# A nanobody against a bacterial CN hydrolase domain-containing protein

A histidine on a helix was the landmark of this site on a bacterial CN hydrolase domain-containing protein, sharing the surface with a hydrophobic patch and several glutamates. All structures and changes in binding described here were computed, and none was checked by experiment.

Target sequence: MRIACIQMDIIPGAVQFNLNRSIEFMDSIMDKKPDIICLPELFTTGYCLVEAKELAEPIPGHTTHLLSQKSREMGCFLIGGSILEQGDNSIYNTAVIFDRAGRIRAKYRKMHLFAPFDEPKYLTPGDRTIIVETEWGKVSVVICYDLRFPELFTELFATGVKIVFVVAEFPHPRLTDWKTLLMARAMDNRIYVIGVNRVGKDEKSSFFGHTLIVSPSGEIIDEMGEEEGVLMVDVDLDQVAKFL

Starting nanobody: EVQLVESGGGVVQPGRSLRLSCAASGFTLSDAIMHWVRQAPGKGLEWIGNILRGGRTYYNPSLKSLVTISRDDSTNTLYLQMNSLRAEDTAIYYCARKAPGGGDGLDMYEFFDYWGKGTLVTVSS

Backbone model:
């Protein structure tokens, strides 16, 4: 399978601009025929949590309709990073997975909220992991701070997941944590783990990118630097068994 | 009734500066996320920048050194300062309010619930 990870800057509160940038990145790789594309955490808003009520969208809603159309146009699975989701009485940090027909296959609400960014003040945590069946095997997504909780990955492994995406706005100075934790989660659970991070800065933080893929043996297969771009990698999920 | 009225457009020479105004009525500017957007002849909409409720501003990277957004809460007026104007800055300039909550349609205009009529800036020698 061919995986594309979009490492992009995110302008706080500029939802339409950020969404258009993500579409430009996806257009730039259409001729490469990716099987699955992944965007970073809160890619439309950044951590604009004071404004969460104005920025949150229903799912389905404006952003997910556009991502659905794009997934169908490209004929690929799309992990739509995450967005601020307006629920009934709560706002969530929510990742959405689209199939090749543009159908929403799952949504995952971030389970472990990050207090230093005031997430627990404005958002509600999710209560479950998700799994999507694909022609390549079982795929899942978790969000940023979830990476620090190994039990999530153990649970996903127990269900037969082959690959876990970690979509993030992971800030400086935590680059060593980012790489070490991604390698550990992959090695311990003998799965592919893919970290998809943003770059740039906001008022409080700067973000180092370093979008990367880790093999089931814990080896980094490919890694980006601190600049915007697309990490493109081919993997064979049938080879996961040889790491056991 | 919510209204947004842009003013300050006109014909200017290249290299000059211009300040646009957006007078808001029917709501308090500091309770909303406000944007400046422009449309050049025969082109699509281009996002210029925003101002968040707390007054923090962010800009399109391609325009960052050229423009400044500010807000005067005492007059409920939004401003766009443009410097070193070029012929390619000829456009209709709009101020727009981010719709509360999320949109439910596919049209980008549904992302903003109120727009001004726009003010034309023509940069010509």

Numbering runs sequentially along each chain, with no antibody scheme. Every swap was made in the binder, on the best design so far, called the reference.

## CDR3 and the histidine

In the first trial, predicted affinity fell sharply for the G102->R, G105->L variant. Binder G102 had grazed target A56 and E57, and the G105 backbone had hydrogen-bonded to target H62. The variant could not be placed reliably, perhaps because CDR3 needed the small size or flexibility of glycine.

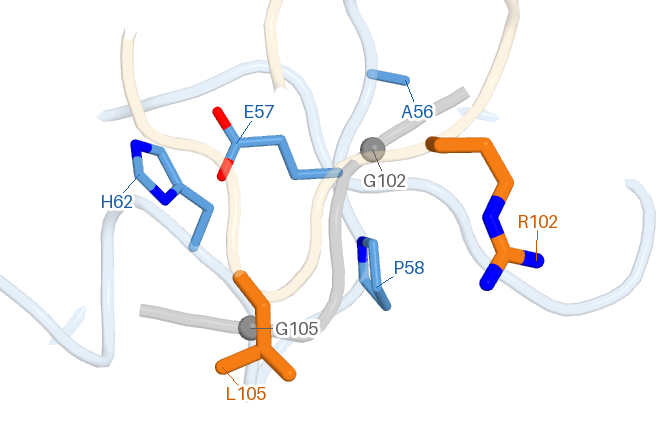
G102->R and G105->L near target A56, E57, P58 and H62, with old side chains gray, new ones orange and target residues blue. These views use one predicted model apiece and draw its polar contacts as dashes; the discussion ignores those that don't recur across predictions.

Swapping N50->V and G103->V would probably compromise binding, the next trial indicated. Binder N50 had hydrogen-bonded to the backbone of target P12, which a valine side chain cannot do. V103 kept the backbone bond to target H62, so the lost bond was the more visible suspect, though valine might also have strained CDR3.

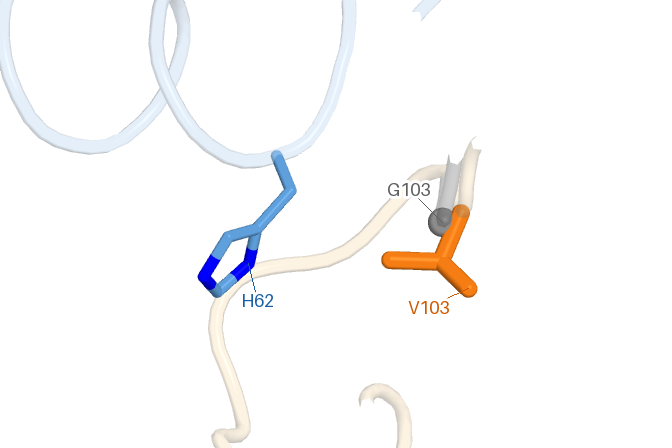
G103->V beside target H62.

## CDR1, CDR2 and the glutamates

The I33->F, R56->N variant was predicted to perform far worse than the reference. Binder I33 had rested against target E51 and L55, while R56 had formed a salt bridge with target E203. No dependable pose emerged, so crowding by the new ring remained only a possibility.

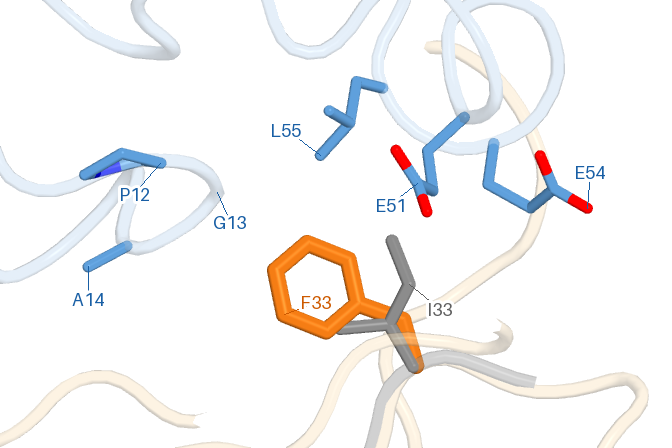
I33->F laid onto the reference pose, near target E51, E54 and L55.

With D31->H and R56->Y, modelled affinity was essentially neither gained nor lost, and the reference stayed. Binder position 31 had little contact to lose. Y56 still lay against target E203 without the salt bridge, and binder Y58 gained a hydrogen bond to that glutamate, possibly compensating. Binder R53 switched its salt bridge from target E54 to E51.

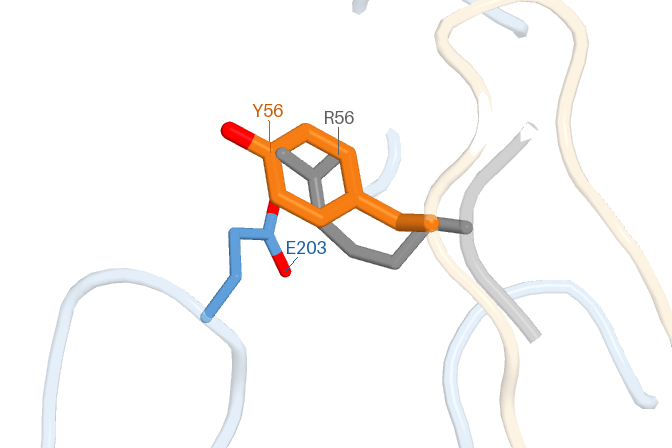
R56->Y beside target E203.

The binder was next altered by L52->Y and G105->L, and its predicted grip loosened greatly. Binder L52 had leaned on target E51, but the variant had no trustworthy pose to compare. G105->L had now featured in two such failures, casting suspicion on it without clearing the tyrosine.

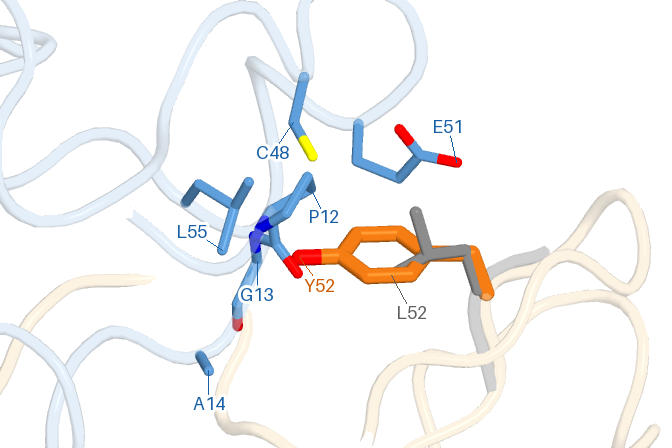
L52->Y laid onto the reference pose, near target P12, C48, E51 and L55.

Then came I33->Y with D107->N: computed affinity was much worse. Binder Y33 hydrogen-bonded to target E54, while position 107 remained peripheral. The pose shifted, creating some contacts but breaking those of binder W47, N50 and R53 with target I11, P12 and V50, respectively. Both aromatic swaps at 33 were consistent with a space better sized for isoleucine.

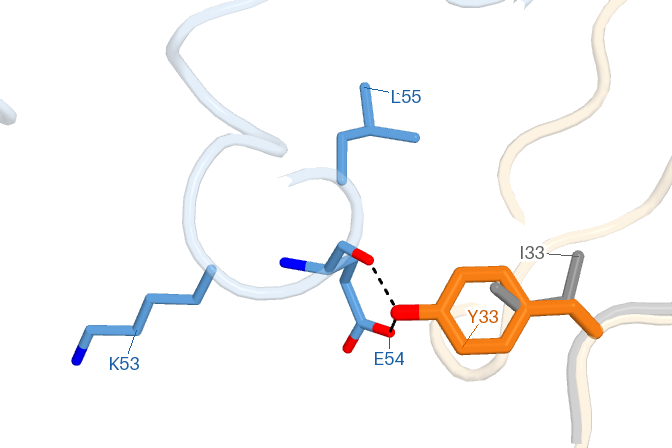
I33->Y near target K53, E54 and L55, with the old binder laid onto the new pose.

## The CDR3 base and the CDR2 face

For the Y59->F, F111->Q variant, predicted affinity improved, making it the reference. Binder Q111 preserved the contacts with target V15 and H62 and added a hydrogen bond to the histidine, while binder G101 gained a backbone bond to target A56. Position 59 only brushed target I11 either way. The new bonds may have helped, but neither swap was tested alone.

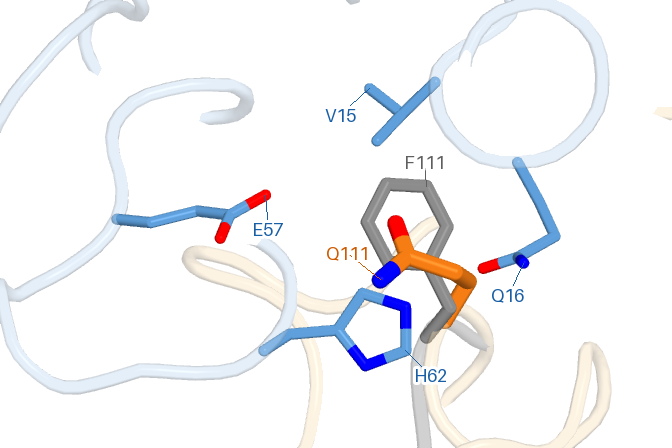
F111->Q among target V15, Q16, E57 and H62.

Introducing N50->W and R56->N would probably damage binding severely, according to the following trial. No convincing pose was found. Tryptophan plausibly could not fit where the small amide of binder N50 had reached the backbone of target P12.

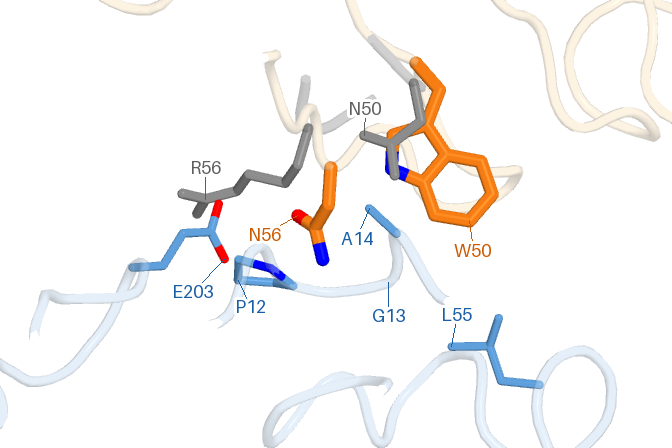
N50->W and R56->N with target P12, G13, A14, L55 and E203.

The R53->I, R56->N variant outperformed the reference in the prediction and replaced it. Salt bridges to target E54 and E203 disappeared, as did a hydrogen bond to target V50 and CDR3's backbone-to-backbone bonds with target A56 and H62. In exchange, the backbones of binder I53 and G54 hydrogen-bonded to target E51, and binder Y58 bonded to target E203, which N56 still touched. Exposed salt bridges often contribute little, which could explain the favorable trade. The result also pointed to the aromatic partners of R56->N as the likelier causes of its earlier failures.

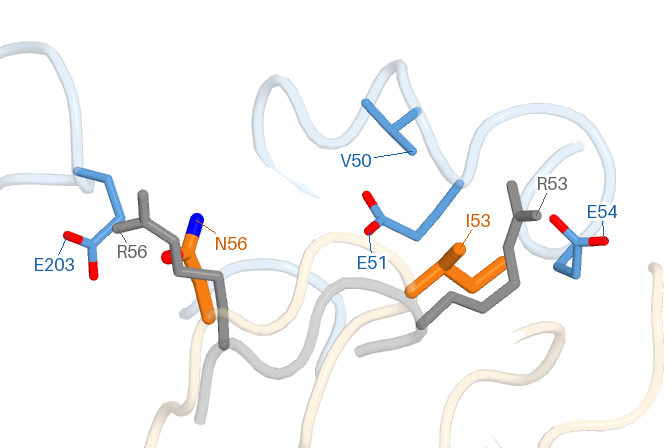
R53->I and R56->N with target V50, E51, E54 and E203.

As a result of L52->R and P100->E, much predicted affinity was lost. Binder R52 formed salt bridges with target E51 and E203, but the backbones of binder G54 and G103 lost hydrogen bonds to target E51 and H62, respectively. Binder E100 sat at the fringe, near target K53 and E54. The new charge pairs apparently did not repay the disruption.

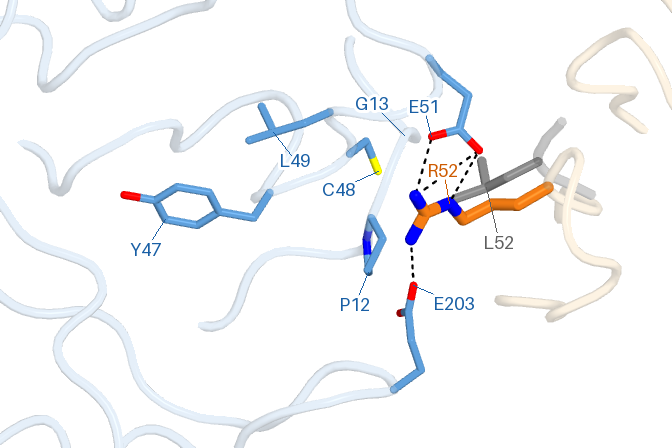
L52->R near target C48, E51 and E203.

## Along the hydrophobic patch

The binder was then altered by A99->R and Q111->F. Its modelled grip tightened, and both swaps were carried forward. The restored F111 gave up the hydrogen bond but nestled against target V15, Q16, L19 and H62, and binder K98 gained contact with target V15. Position 99 only skimmed target E54 before and after. Broader packing was a plausible explanation, but position 111 had now changed in both directions in improved variants, so the accompanying swaps may have mattered.

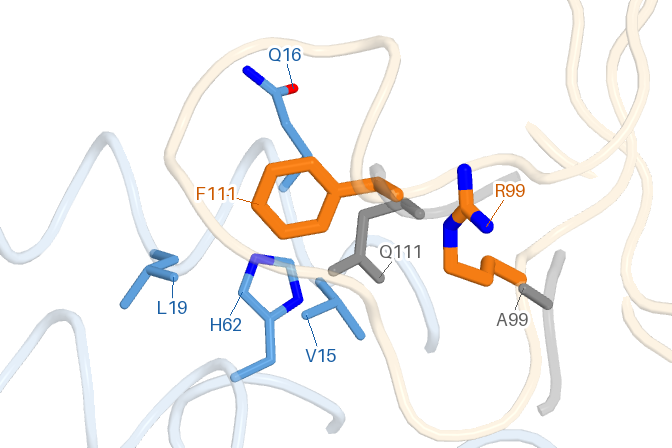
Q111->F and A99->R, with target V15, Q16, L19 and H62.

Next were Y58->N and M108->F: expected affinity worsened. Binder N58 still touched target I11 and P12, but traded the hydrogen bond with target E203 for one to the P12 backbone. Binder F108 met target Q16, as methionine had. Tyrosine may have been better at spanning the nonpolar loop and the glutamate.

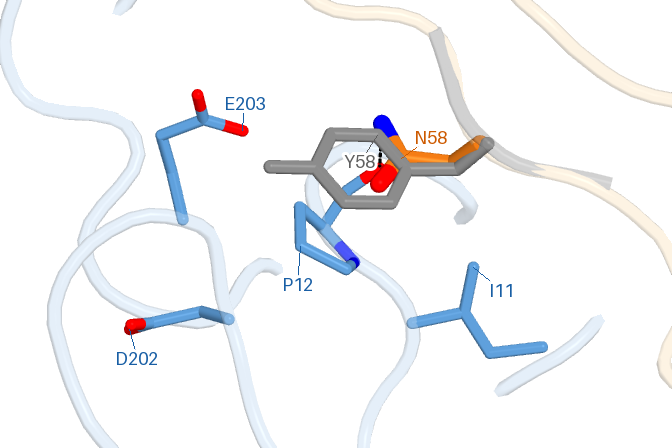
Y58->N near target I11, P12, D202 and E203.

For the I53->K, F111->W variant, computed affinity declined. Binder K53 added a salt bridge to target E54, and W111 added a hydrogen bond to target Q16 while retaining phenylalanine's neighbors. The contacts did not explain the decline.

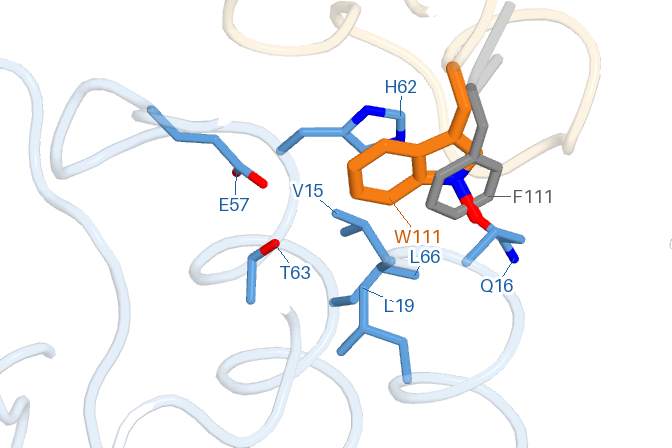
F111->W among target V15, Q16, L19 and H62.

## The CDR3 glycines

Making F59->L and G105->D would probably weaken binding greatly, the calculation suggested. Binder L59 remained marginal, and D105 kept the backbone bond to target H62. However, binder K98 and M108 lost their contacts with target V15 and Q16, while the binder's L106 backbone bonded to Q16. Replacing the glycine may have rearranged the loop.

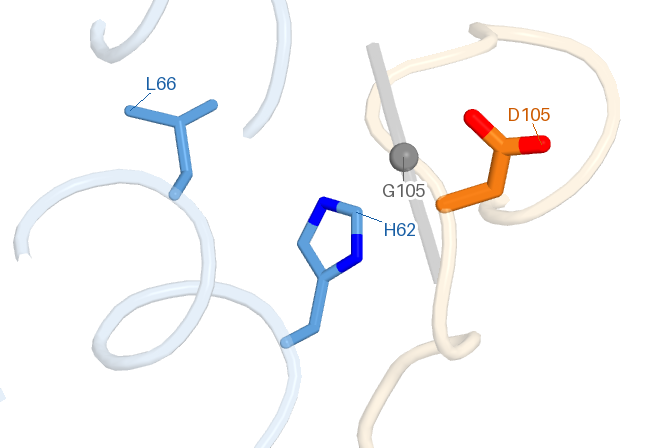
G105->D near target H62 and L66.

The N56->D, G101->E variant was predicted to fare far worse than the reference. Binder D56 put a negative charge beside target E203, and binder Y58 lost its bond there. Binder E101 lost glycine's backbone bond to target E54; although binder K98 picked up a bond to that backbone, packing on target V15 and L19 thinned. Repulsion and loop distortion could both have contributed.

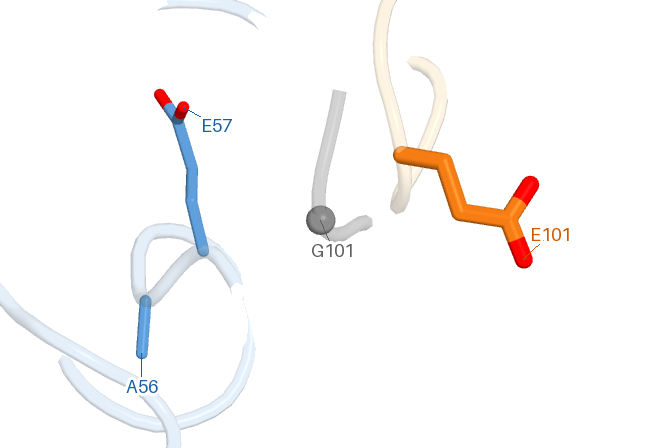
G101->E near target A56 and E57.

## The whole interface

The best design carried R53->I, R56->N, Y59->F and A99->R. It had a confidently modelled interface and was predicted to bind far better than the start.

Final sequence: EVQLVESGGGVVQPGRSLRLSCAASGFTLSDAIMHWVRQAPGKGLEWIGNILIGGNTYFNPSLKSLVTISRDDSTNTLYLQMNSLRAEDTAIYYCARKRPGGGDGLDMYEFFDYWGKGTLVTVSS

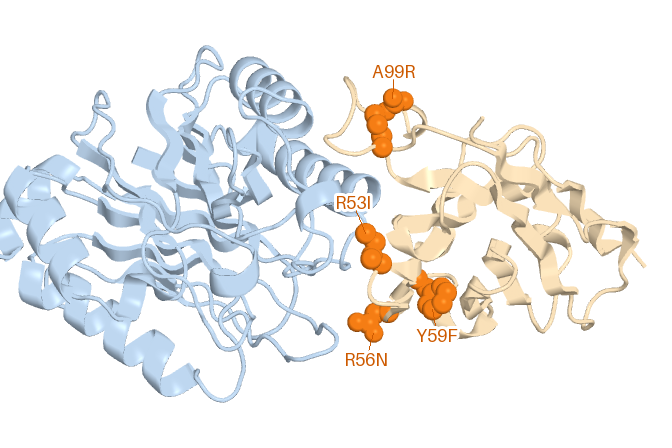
The final complex, target pale blue and binder pale orange, with side chains that differ from the start as orange spheres.

The predictions favored nonpolar cover for the hydrophobic patch: binder W47, Y58 and P61 around target I11, P12 and F17, and binder L106 and F111 across target V15, L19, I23 and L66. They also favored aliphatic side chains at binder 33, 52 and 53 around target E51, asparagine at 50 for the target P12 backbone, a neutral residue at 56 with Y58 bonding to target E203, and CDR3 glycines offering their backbones to target E54 and H62.

Because swaps came in pairs, the cautions remained inferences: avoid aromatic bulk at binder 33, 50 and 52, negative charge beside target E203, and side chains on the CDR3 glycines. Despite the target's many glutamates, extra salt bridges were no reliable route to better predicted binding.